Nanobody design against the bacterial small ribosomal subunit protein bS20

The target, bS20, has the sequence: MANIKSAKKRINQTNRRSEINKSRRSQIRSGIKNLHSLILNKKKEESRKKFLSIESALSKAVSKGIFKKNTASRVISRLSGKLKKISQ

The starting nanobody, numbered sequentially along its chain, is: DVQLVESGGGLVQPGGSLRLSCAYSGSFSSVDETDWYRQAPGKERELVAGISGPDIFGADSTNYADSVKGRFTISRDSAKNTVYLQMNSLKPEDTAVYYCNAYLLAGGRAGEYWGQGTQVTVSS

All structures and outcomes described here are computed predictions that have not been tested by experiment.

The first mutant carries L105E in CDR3, where the leucine makes no steady contact with the target. Its bond with the target is predicted to be weaker than that of the starting design, which remains the parent sequence. E105 only grazes target R74, while binder N63 gains contact with target K33. The added charge finds no salt bridge, which may leave the cost of desolvating it unpaid.

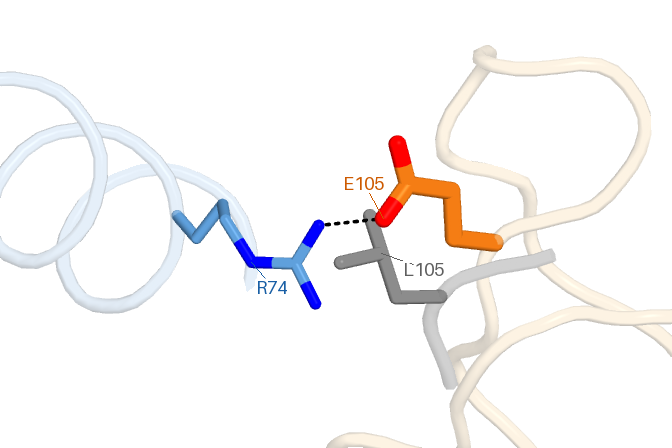
L105E is shown near target R74, with the old side chain gray, the new one orange and target residues blue, as in the other close-ups. Dashes in these pictures mark polar contacts in a single prediction; the description keeps to bonds found in a majority of the models.

The replacement A59Y enlarges a CDR2 alanine that brushes target R29. This mutant should bind less avidly than the parent sequence, according to the prediction, and is set aside. Y59 does lie against R29, but binder A110 loses contact with target R74. A gain in one loop may thus be paid for in another.

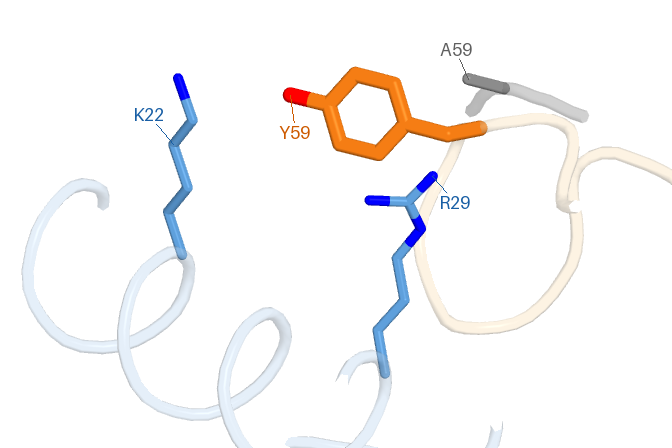
A59Y is shown with target K22 and R29.

The next mutant combines F57L in CDR2 with A110Y in CDR3. F57 rests against target R25, I28, R29 and F67, and A110 against target R74. The binder bearing both replacements is predicted to outperform the parent sequence and takes its place. L57 contacts target R29 and I32, while Y110 lies along target R74 and S77 and hydrogen bonds to R78. Framework E44 also reaches target Q88. Tyrosine suits an arginine-rich surface, offering a broad ring and a hydroxyl, although the credit cannot be divided between the replacements.

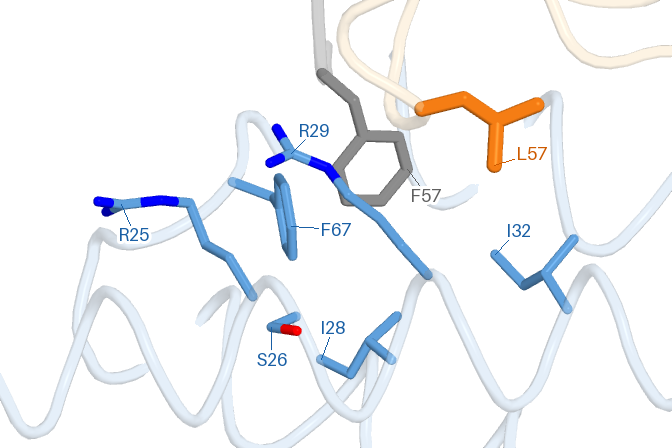
F57L is shown with target R25, S26, I28, R29, I32 and F67.

D35F in CDR1 is paired with I56M in CDR2. D35 forms a salt bridge with target K82, and I56 contacts target F67 and V75 while making a backbone hydrogen bond to R29. Following these replacements, the target is expected to be bound far worse, and the parent sequence stands. No reliable binding pose emerges. A bulky ring may fit poorly beside K82, or the flexible methionine may disturb the seating of CDR2.

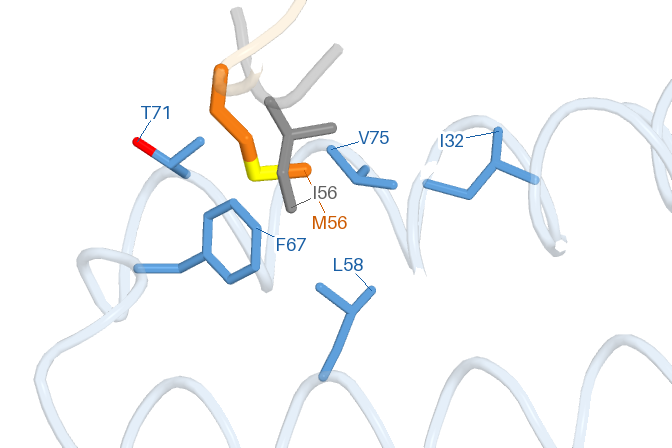
I56M is shown with target I32, L58, F67, T71 and V75.

L57F restores the original phenylalanine, and E112D shortens a CDR3 side chain. L57 touches target R29 and I32, and E112 forms a salt bridge with target K85. The mutant greatly underperforms the parent sequence in the prediction and is dropped. It cannot be placed on the target with confidence. Since the starting design accommodates F57, suspicion falls on the shorter reach of D112, though this is not tested alone.

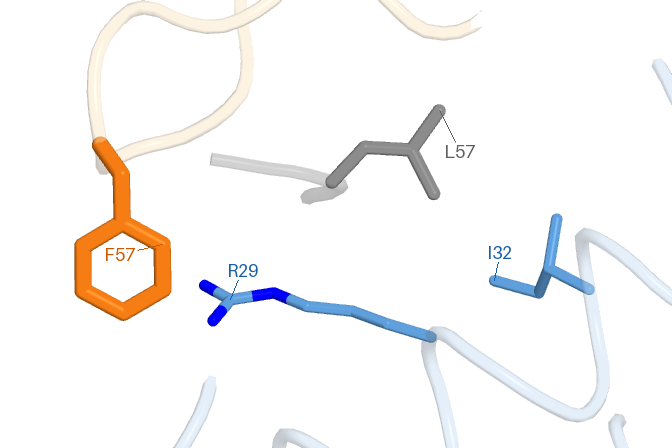
L57F is shown near target R29 and I32, with the mutant laid onto the earlier design's pose.

D55E lengthens a CDR2 aspartate that forms a salt bridge with target R78. The predicted bond with the target is stronger, so D55E joins F57L and A110Y in the parent sequence. In this model E55 makes no steady contact with the target, and the contacts therefore do not explain the gain.

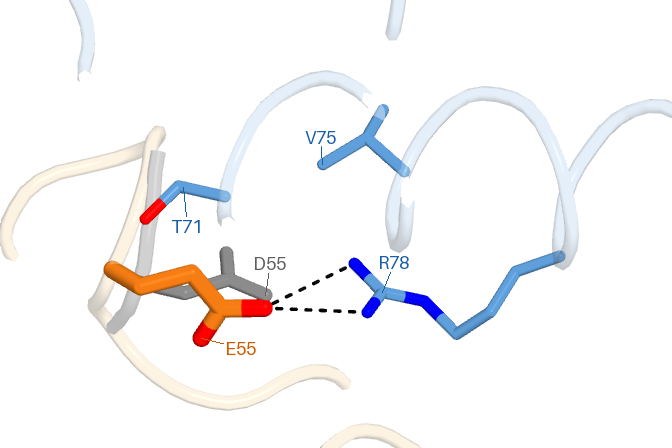
D55E is shown with target T71, V75 and R78.

Y103W and E112D both alter CDR3. Y103 lies against target R78 and K82 and hydrogen bonds to K85, the salt bridge partner of binder E112. This mutant is expected to bind much less avidly than the parent sequence and is not kept. W103 retains only the R78 contact, and D112 pairs with both R78 and K85. Binder D35 gains a bridge to R78, but binder D32 and Y110 lose their polar bonds to it. New hydrogen bonds from binder E33 to target H36 and binder D66 to target N41 do not compensate. Having appeared in both this mutant and the L57F combination, E112D is a plausible culprit.

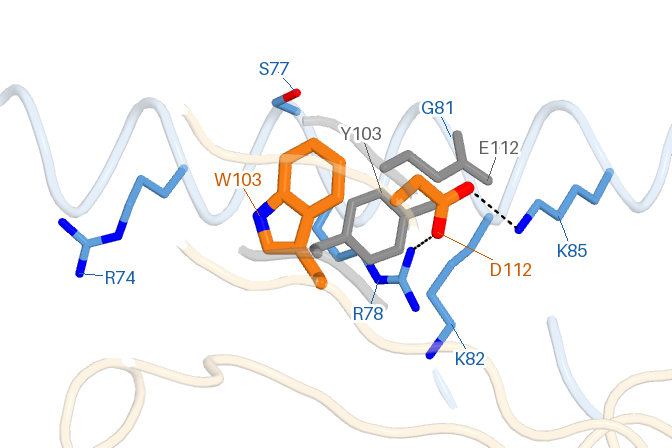
Y103W and E112D are shown with target R74, S77, R78, G81, K82 and K85.

Another mutant combines L57Y with Y103F. In the parent sequence, L57 touches target R29, and Y103 contacts target R78 and K82, with its hydroxyl bonded to K85. The binder is predicted to perform about like the parent sequence, which is retained. Y57 still meets R29, F103 keeps R78 and K82, and binder N63 adds contact with target K33. The hydrogen bond to K85 disappears at no evident cost, suggesting that the ring at 103 matters more than its hydroxyl.

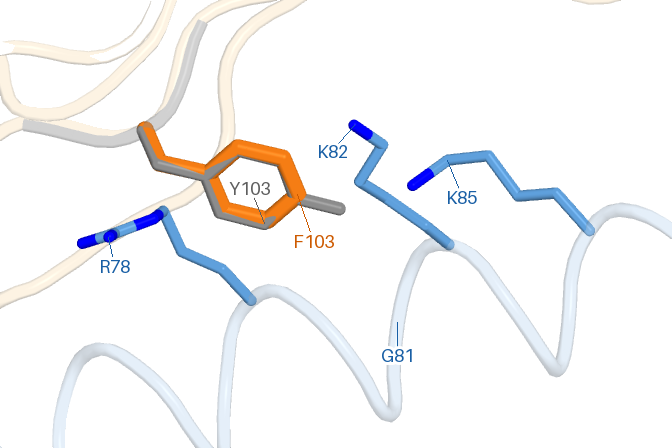
Y103F is shown with target R78, G81, K82 and K85.

E33Y in CDR1 is tried with Y110F in CDR3. E33 forms salt bridges with target R78 and K82, while Y110 rests along target R74 and R78 and hydrogen bonds to the latter. After these replacements, modelled binding is far worse, and neither is carried forward. The prediction settles on no dependable pose. Each replacement removes a polar partner of R78, so either could be responsible.

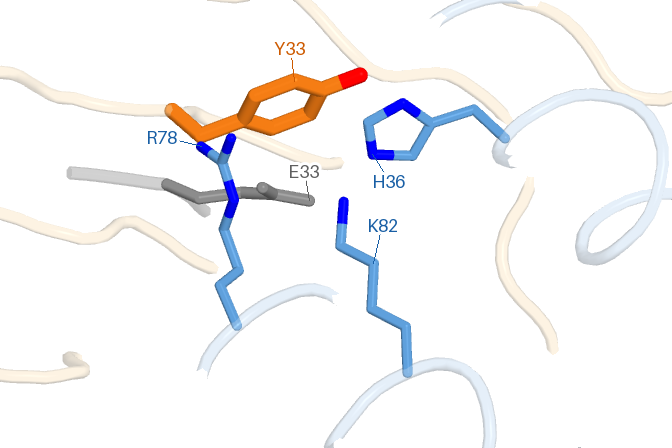
E33Y is shown with target H36, R78 and K82.

E33W and Y110V revisit the same glutamate and tyrosine, which together engage target R74, R78 and K82. The mutant is computed to fall far short of the parent sequence and is discarded. W33 spreads over target H36, R78, L79 and K82, V110 still touches R74 and R78, and binder N63 makes further contacts with target K33 and S37. However, the salt bridges from 33 and the hydrogen bond from 110 are gone, and binder Y103 loses target K82 and K85. Extra nonpolar surface seems a poor substitute for polar partners on this basic helix.

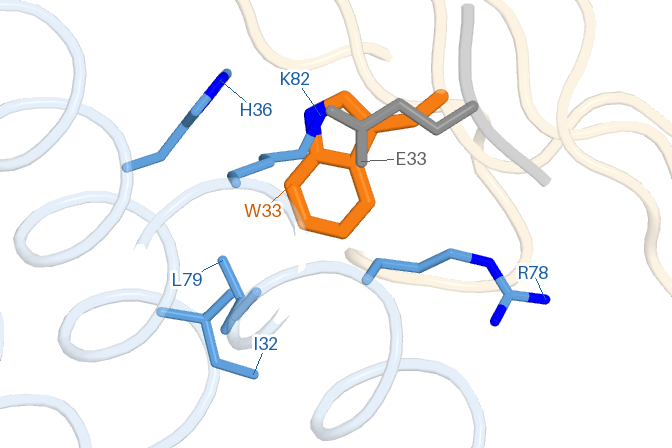
E33W is shown with target I32, H36, R78, L79 and K82.

D32E lengthens a CDR1 aspartate that forms salt bridges with target R74 and R78. The predicted bond is about as strong as before, and the parent sequence keeps D32. E32 preserves the bridges, and both it and binder L105 now lie against R74. The long, flexible arginines can probably adjust to either acid.

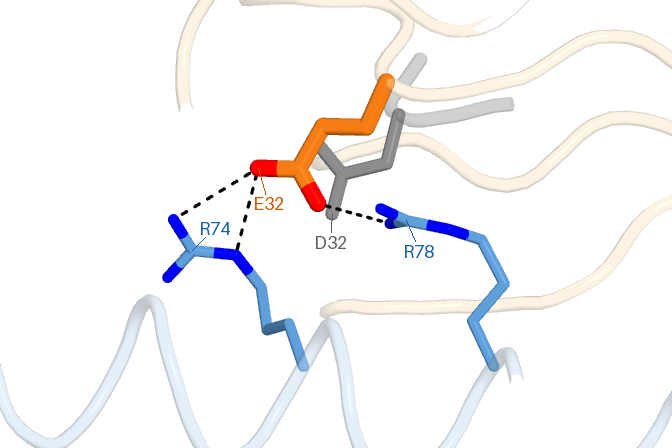
D32E is shown with target R74 and R78.

Y103T puts a small side chain in place of the CDR3 ring that contacts target R78, K82 and K85. This binder is expected to hold the target far less avidly than the parent sequence, so Y103 stays. T103 hardly reaches R78, and binder Y110 loses its hydrogen bond to that arginine, although binder L57 and D66 gain hydrogen bonds to target R29 and N41. This single replacement suggests that position 103 needs a large ring to cover the target helix.

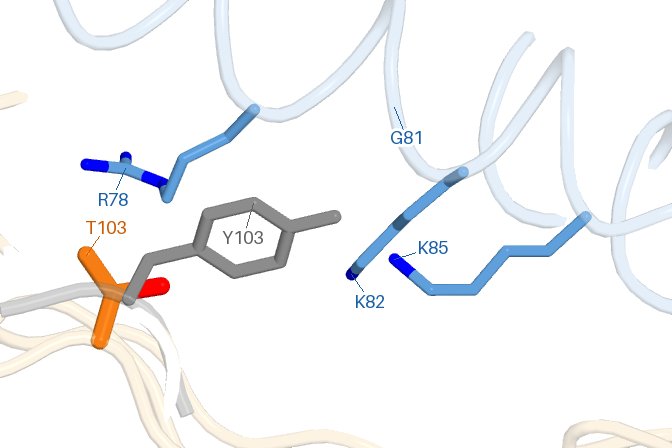
Y103T is shown with target R78, G81, K82 and K85.

G58I in CDR2 accompanies Y110G in CDR3. G58 is in marginal contact with target R29, whereas Y110 covers target R74 and R78 and hydrogen bonds to R78. The binder bearing this pair is predicted to perform far below the parent sequence and is left behind. I58 still only skims R29, and G110 has no lasting target contact. Removing the tyrosine is a likely cause, but a branched residue at 58 could also strain its loop.

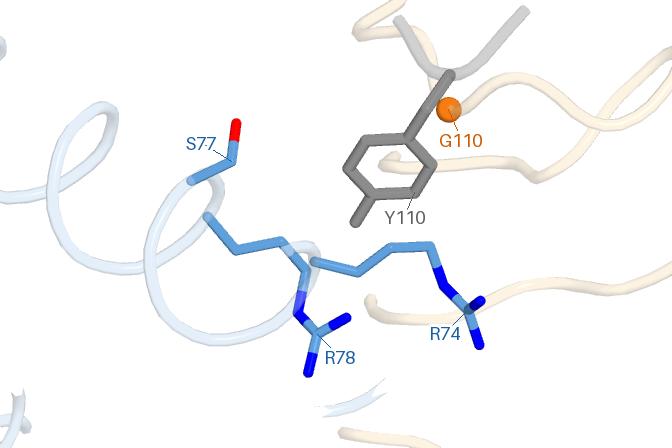
Y110G is shown with target R74, S77 and R78.

D35N in CDR1 is combined with Y103W in CDR3. D35 forms a salt bridge with target K82, and Y103 contacts target R78 and K82 and hydrogen bonds to K85. With these replacements the target is predicted to be bound better, and both enter the parent sequence. N35 only brushes K82, and binder N63 loses contact with target L40, but W103 now lies across target S77, R78 and G81. Glycine leaves an open patch on a helix, which the broad indole may exploit. Y103W fared differently alongside E112D and D35, so its effect may depend on its neighbors, and neither replacement can take sole credit.

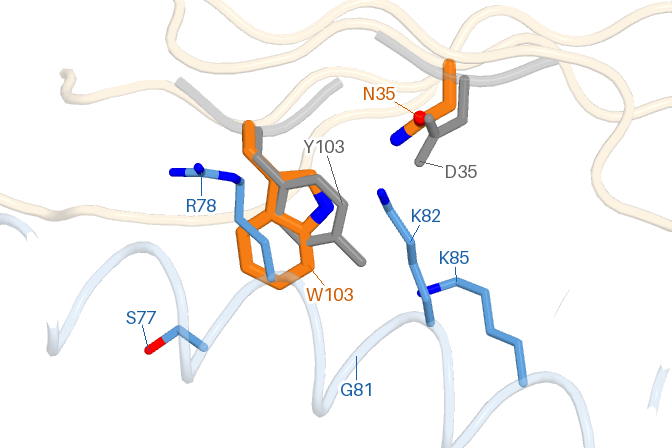
Y103W and D35N are shown with target S77, R78, G81, K82 and K85.

E55Q and I56D move a negative charge one step along CDR2. In the current parent sequence, E55 touches target T71 and forms a salt bridge with R78, while I56 rests on target F67, T71 and V75. The mutant is predicted to perform much like the parent sequence and is not adopted. Q55 makes no steady contact, but D56 takes over the bridge to R78. Binder L57 shifts from target R29 to F67 and V75, and binder D66 hydrogen bonds to target N41. The loop appears to reassign its roles, still supplying an acid and a nonpolar side chain.

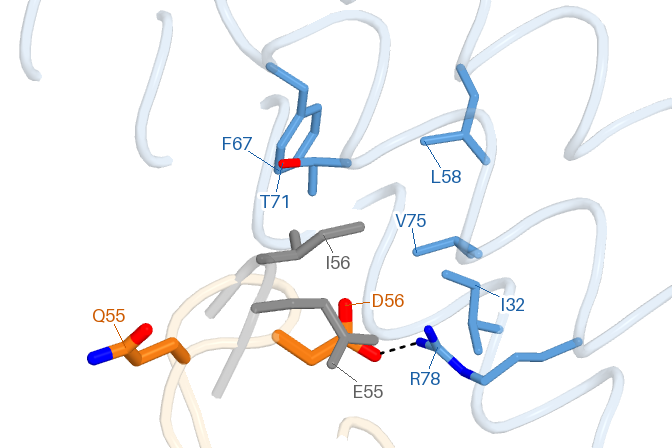
I56D and E55Q are shown with target I32, L58, F67, T71, V75 and R78.

N35Y is paired with Y110D. N35 just reaches target K82, while Y110 lies along target R74 and R78 and hydrogen bonds to R78. The predicted bond is much weaker than that of the parent sequence, which stands. Y35 meets target H36 and K82, hydrogen bonding to H36, and D110 touches R74 and forms a salt bridge with R78. CDR2 gains contacts too, including a bridge from E55 to R74. However, binder D32 loses its bridge to R74, binder Y37 leaves target K85, and binder W103 leaves target S77. Bulk at 35 or the missing ring at 110 may unsettle these established contacts.

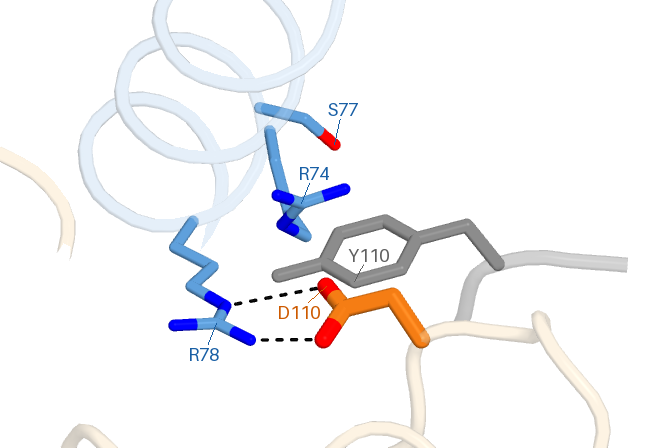
Y110D is shown with target R74, S77 and R78.

The best design overall carries D35N, D55E, F57L, Y103W and A110Y. It has a confidently modelled interface and is predicted to bind far better than the starting design.

Its sequence is: DVQLVESGGGLVQPGGSLRLSCAYSGSFSSVDETNWYRQAPGKERELVAGISGPEILGADSTNYADSVKGRFTISRDSAKNTVYLQMNSLKPEDTAVYYCNAWLLAGGRYGEYWGQGTQVTVSS

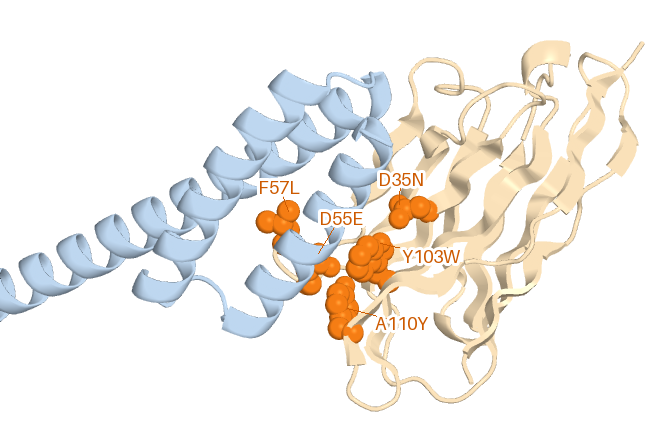
The final complex is shown with the target pale blue, the binder pale orange and the side chains that differ from the start as orange spheres.

The predictions favor a binder that meets the basic helix running through target R74, R78, K82 and K85 with both acids and aromatic rings. Binder position 32 accepts aspartate or glutamate against R74 and R78, E33 pairs with R78 and K82, and glutamate is preferred to aspartate at 55. E112 pairs with K85, against which binder Y37 and W114 also rest. Position 103 favors a large ring, with tryptophan alongside N35 in the best design, and position 110 favors tyrosine.

In CDR2, binder I56 covers target F67, T71 and V75, although L57 can take over much of that role. The framework extends the interface, with binder E46 at target K42, L47 at target L40, and T62 and N63 at target K33.

The predictions argue against threonine at 103, tyrosine at 59 and glutamate at 105. They also disfavor aromatic residues at 33 or 35, aspartate at 112 and removal of Y110, though these were tried only in combination with other replacements.